# Swaps in an antibody Fv against a DUF4440 protein

Target, a DUF4440 domain-containing protein from Acidobacteriota: MATTPSYDNGREEIRLLVKKINDAWLDCPPQKIAAILGQYFDDEIVMKGAAFKNMGRGKSMCIKSYQDFVQQADIRECTISEPDIDIFDDTATATYSWDMVYTMNRKTYHEGGYDLFVFARKQGRWLAVWRAVLPGSRLEQLKAVPHY

Starting Fv: VH: DVQLQESGPSLVKPSQTLSLTCSVTGDTKRIVQLSWIRKFPGNRLEYMGYVFKNGRIKYNPSLKSRISITRDTSKNQYYLDLNSVTTEDTATYYCANGLLSYWGQGTLVTVSA VL: DIVLTQSPATLSVTPGNSVSLSCRASQSVGNALHWYQQKSHESPRLLIKAASTLQSGIPSRFSGSGSGTDFTLSINSVETEDFGMYFCQQDVTGIGTFGGGTKLEIK

The site spanned target strand residues D74–T79, V101, T108 and H110, helix residue D27, and loop residues C28 and R106. VH mainly faced the acidic D27, D74 and E77, and VL the basic R76 and R106. Numbering runs sequentially along each chain, and residues without VH or VL belong to the target.

Every structure and binding effect here was computed, not measured. Each mutant was built on the incumbent, the best design so far, and compared with it.

## VH S101N with VL V92P

This mutant was predicted to bind less avidly than the incumbent. In the CDR3 loops, VH S101 had hydrogen-bonded to E77 and VL V92 had rested against R106. The mutant gave no reliable pose, and neither swap could be blamed individually.

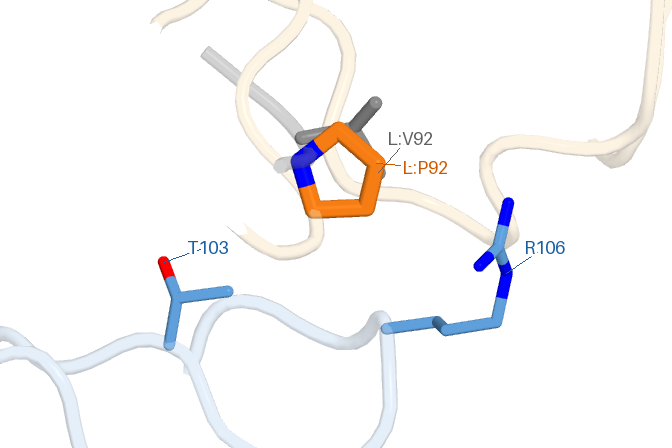
VL V92P near T103 and R106, with the old side chain gray, the new one orange and target residues blue. Here and below, any dashes link polar atoms that lie close in one sampled model; only those that persist from model to model count as bonds in the text.

## VH F52H

Introducing VH F52H left predicted binding steady. The CDR-H2 phenylalanine had packed against D74, whereas histidine only grazed L26 and I75, and VL S28 lost its backbone hydrogen bond to R106. Neither contact seemed essential, and the incumbent stayed.

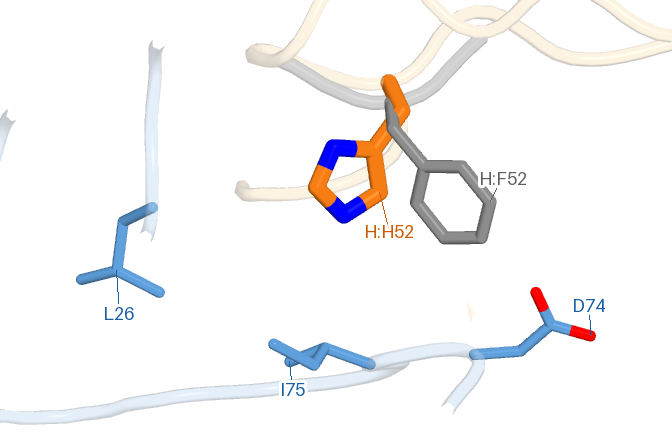
VH F52H with L26, D74 and I75.

## VH F52H with VL D91V

This mutant was expected to associate about as readily as the incumbent, and was set aside. VH H52 now hydrogen-bonded to the I75 backbone. In CDR-L3, valine gave up the aspartate's salt bridge, backbone hydrogen bond and packing with R76, merely brushing R76, T103 and T108. Hydrogen bonds from VH Q33 to R76 and VH N97 to E77 also went. The contacts did not explain why these losses cost so little.

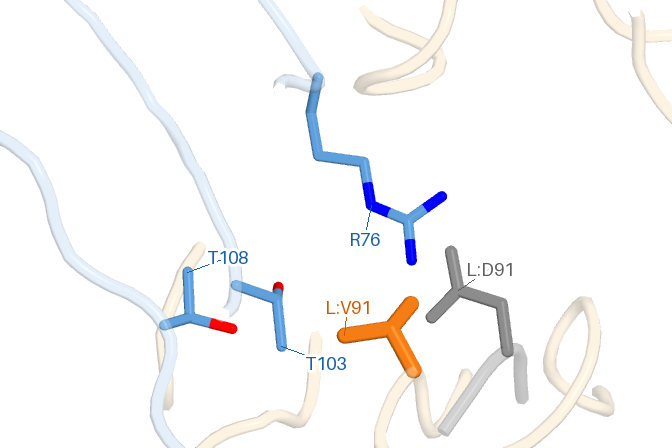
VL D91V with R76, T103 and T108.

## VL H34N

VL H34N was computed to be affinity-neutral and was not kept. The CDR-L1 histidine had scarcely reached T108, and asparagine made no lasting contact, suggesting a peripheral position. Packing of VH V32 on E77 and VH K53 on D27 lapsed, as did the VL D91 backbone bond to R76.

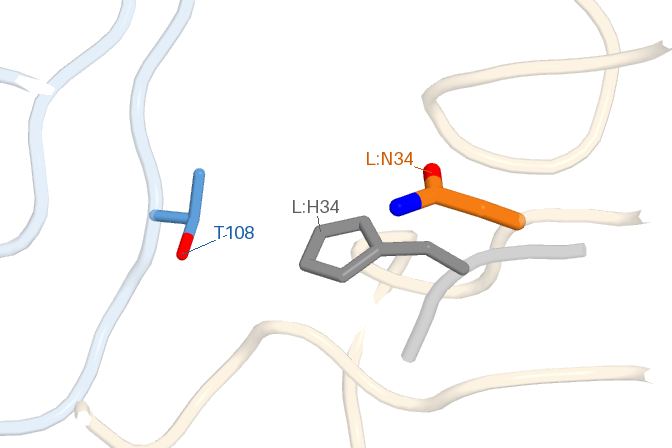
VL H34N with T108.

## VH N97Y

Predicted binding of VH N97Y was judged far better, and it became the incumbent. The CDR-H3 asparagine had hydrogen-bonded to E77, which tyrosine hardly touched. Nearby VH L99, however, gained packing against R76 and a backbone hydrogen bond to E77, while VL D91 lost its backbone bond to R76. The benefit was probably indirect, with the ring seating CDR-H3 better against the strand.

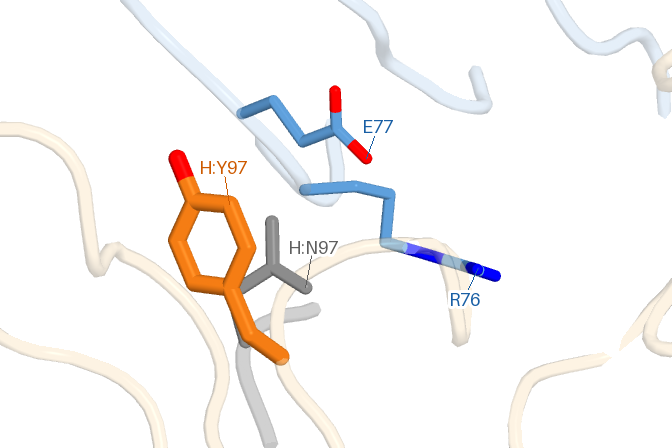
VH N97Y with R76 and E77.

## VL V92E

The predicted effect of VL V92E on binding was a large reduction. Glutamate kept valine's packing against R106 and added a salt bridge, so the contacts did not account for the result. One possibility was that stripping water from the carboxylate cost more than the pairing returned.

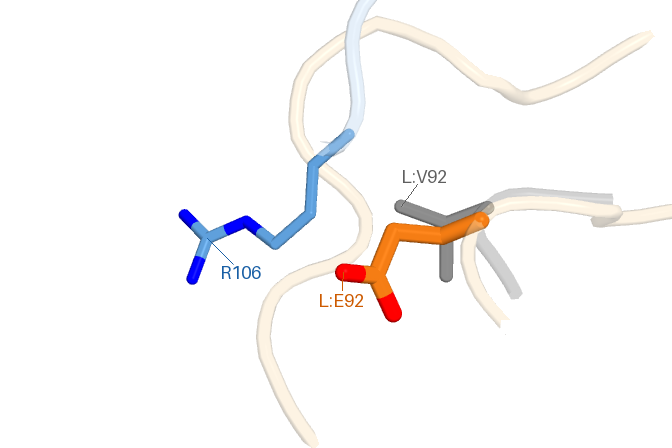
VL V92E with R106.

## VL V92F

VL V92F was predicted to bind less avidly than the incumbent. Phenylalanine still lay against R106, but VH N54 lost its packing on C28, VL N31 its packing on K107, and VL S28 its backbone bond to R106. The bulkier ring may have nudged the Fv out of position. Valine stayed.

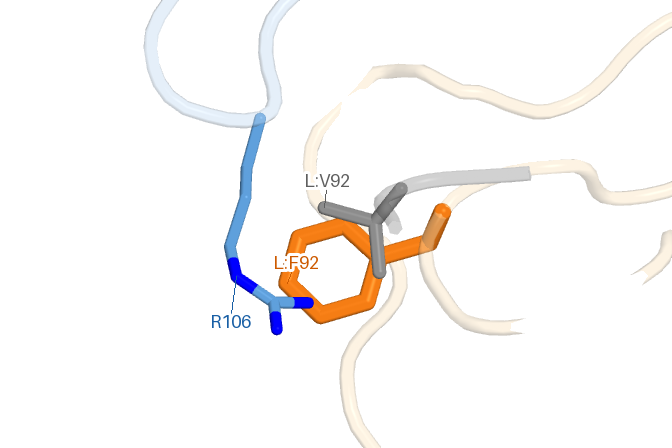
VL V92F with R106.

## VL G30D with VL A32S

Introducing this CDR-L1 pair tightened predicted binding, and both swaps were carried forward. VL G30 had only skimmed R106, and VL A32 had only skimmed T108. Aspartate now packed against R106 and formed a salt bridge with it, while serine hydrogen-bonded to the R106 backbone and to T108. An acid and a small hydroxyl plausibly suited this basic, polar patch, though their contributions were not separated.

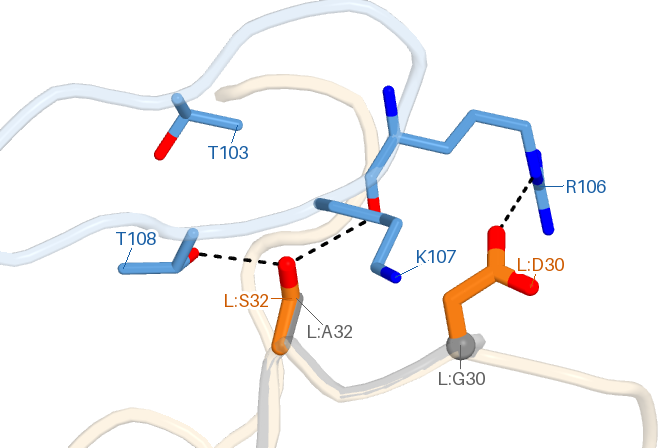
VL G30D and A32S with T103, R106, K107 and T108.

## VH G98E

VH G98E was expected to associate far less readily than the incumbent. The CDR-H3 glycine had made glancing contact with R76 and E77, and glutamate yielded no dependable pose. Crowding, repulsion from E77 or lost backbone freedom were all possible causes.

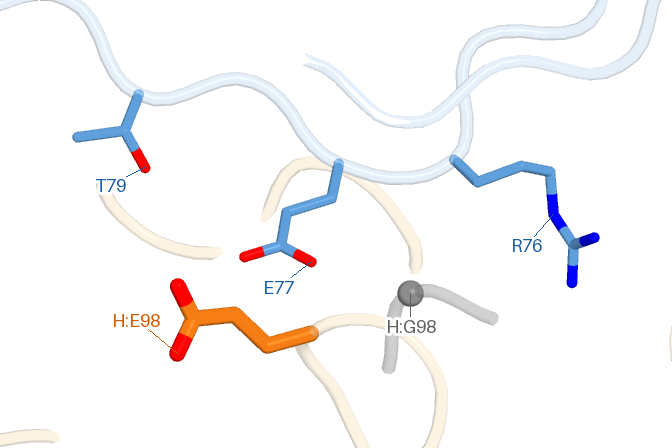
VH G98E with R76, E77 and T79.

## VL S32E

VL S32E was computed to be strongly affinity-reducing. Glutamate traded serine's hydrogen bonds to R106 and T108 for packing on T108 and a hydrogen bond to H110. VL D30 lost its packing and salt bridge with R106, and VL S28 its backbone bond. The longer side chain apparently pushed CDR-L1 off that arginine.

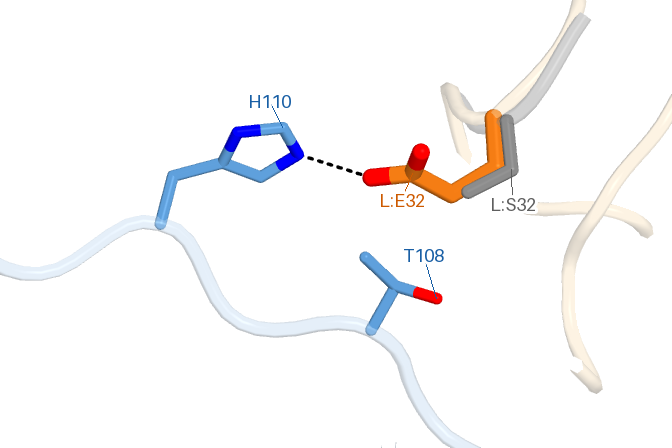
VL S32E with T108 and H110, the old binder laid onto the new pose.

## VL S28A

Predicted binding of VL S28A was judged equivalent, so the incumbent stood. This CDR-L1 position hydrogen-bonded to R106 through its backbone, which alanine did too. The hydroxyl appeared dispensable.

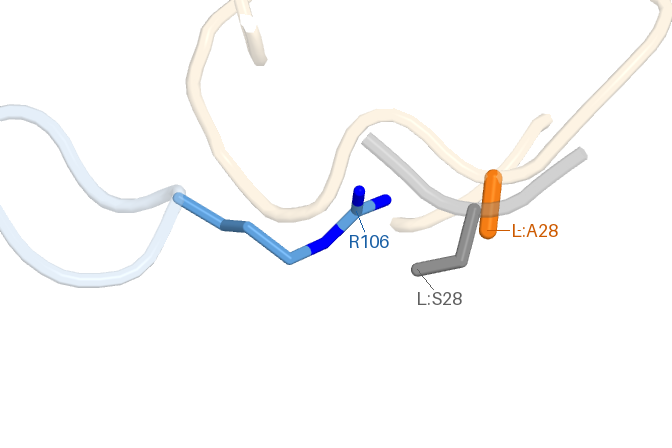
VL S28A with R106.

## VL S32T

The modelled effect of VL S32T on binding was a reduction. Threonine packed against K107 and T108 but made neither of serine's hydrogen bonds. VL D30 again lost its hold on R106, and VH V32 its packing on E77. Even one extra methyl group seemed to spoil the fit.

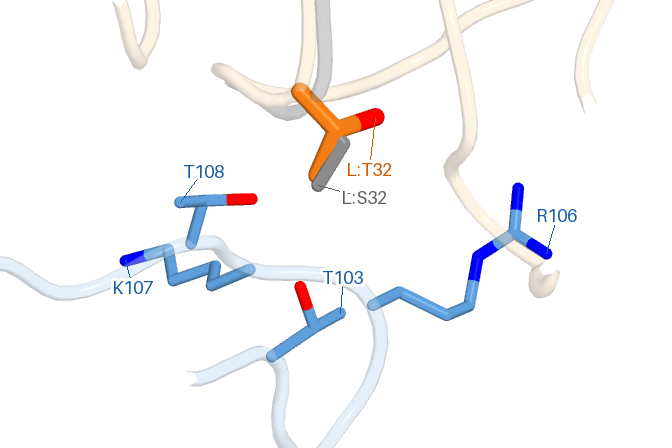
VL S32T with T103, R106, K107 and T108.

## VL N31F with VL S32Y

This mutant was predicted to bind far less avidly than the incumbent. VL N31 had packed against K107 and hydrogen-bonded to the T108 backbone, beside the two bonds of VL S32. No trustworthy pose emerged with the aromatic pair. Crowding would fit the other enlargements of VL S32, but neither swap was tested alone.

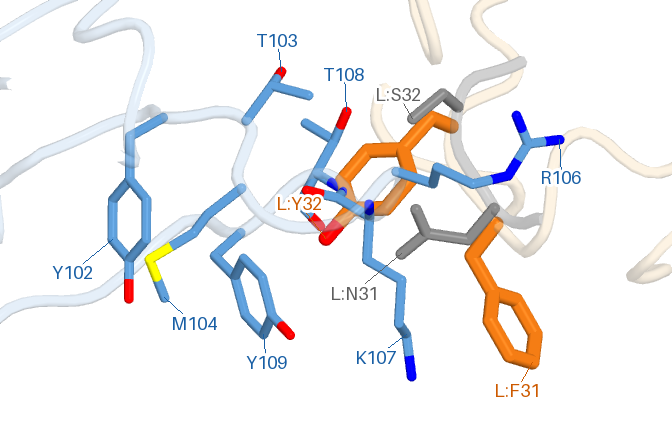
VL N31F and S32Y with Y102–M104 and R106–Y109, the mutant laid onto the earlier design's pose.

## VH K53R

Introducing VH K53R gave tighter predicted binding and a new incumbent. The CDR-H2 lysine had packed against D27 and formed a salt bridge with it. Arginine kept both contacts, added a salt bridge to D23 and packed against L26. Its broad guanidinium group probably helped it span two aspartates one helical turn apart.

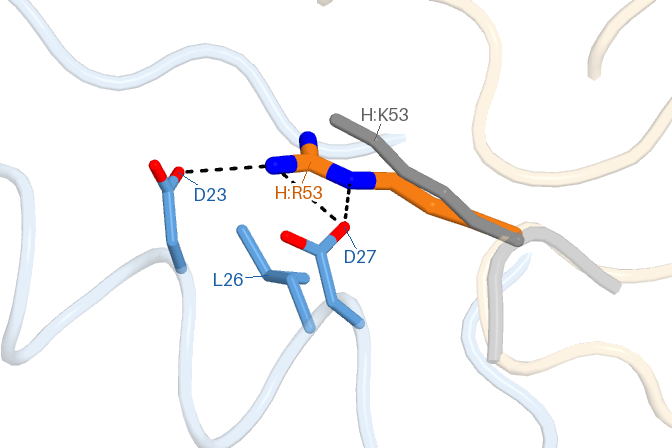
VH K53R with D23, L26 and D27.

## The resulting design

The best design carried VH K53R and N97Y with VL G30D and A32S. It was predicted to bind far better than the start, with a confidently modelled interface.

Final Fv: VH: DVQLQESGPSLVKPSQTLSLTCSVTGDTKRIVQLSWIRKFPGNRLEYMGYVFRNGRIKYNPSLKSRISITRDTSKNQYYLDLNSVTTEDTATYYCAYGLLSYWGQGTLVTVSA VL: DIVLTQSPATLSVTPGNSVSLSCRASQSVDNSLHWYQQKSHESPRLLIKAASTLQSGIPSRFSGSGSGTDFTLSINSVETEDFGMYFCQQDVTGIGTFGGGTKLEIK

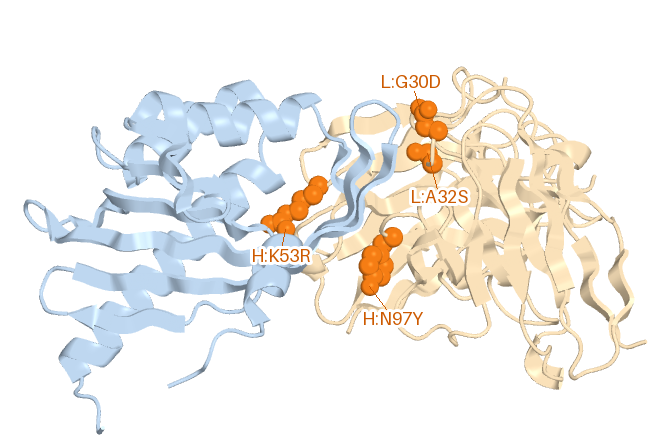
The whole final complex, with the target pale blue, the Fv pale orange and side chains that differ from the start as orange spheres.

## What this target wants

Along the D74–C78 strand, the predictions favored tyrosine at VH 97, apparently supporting hydrophobic VH L99, with glycine retained at VH 98. VH V32 packed on this strand, while VH Q33, R56 and S101 supplied polar partners for R76, D74 and E77. At the helix, arginine at VH 53 was preferred for reaching both D23 and D27.

Around R106–T108, they favored an acid at VL 30 together with serine at VL 32, keeping VL N31 and the compact, nonpolar VL V92. VH 52 and VL 28, 34 and 91 tolerated the swaps tried, without gain.

They argued against anything larger than serine at VL 32, glutamate at VH 98, and glutamate or phenylalanine at VL 92. A new salt bridge alone did not guarantee better predicted binding: R106 paired with an acid at either VL 30 or VL 92, yet only the design with the former improved.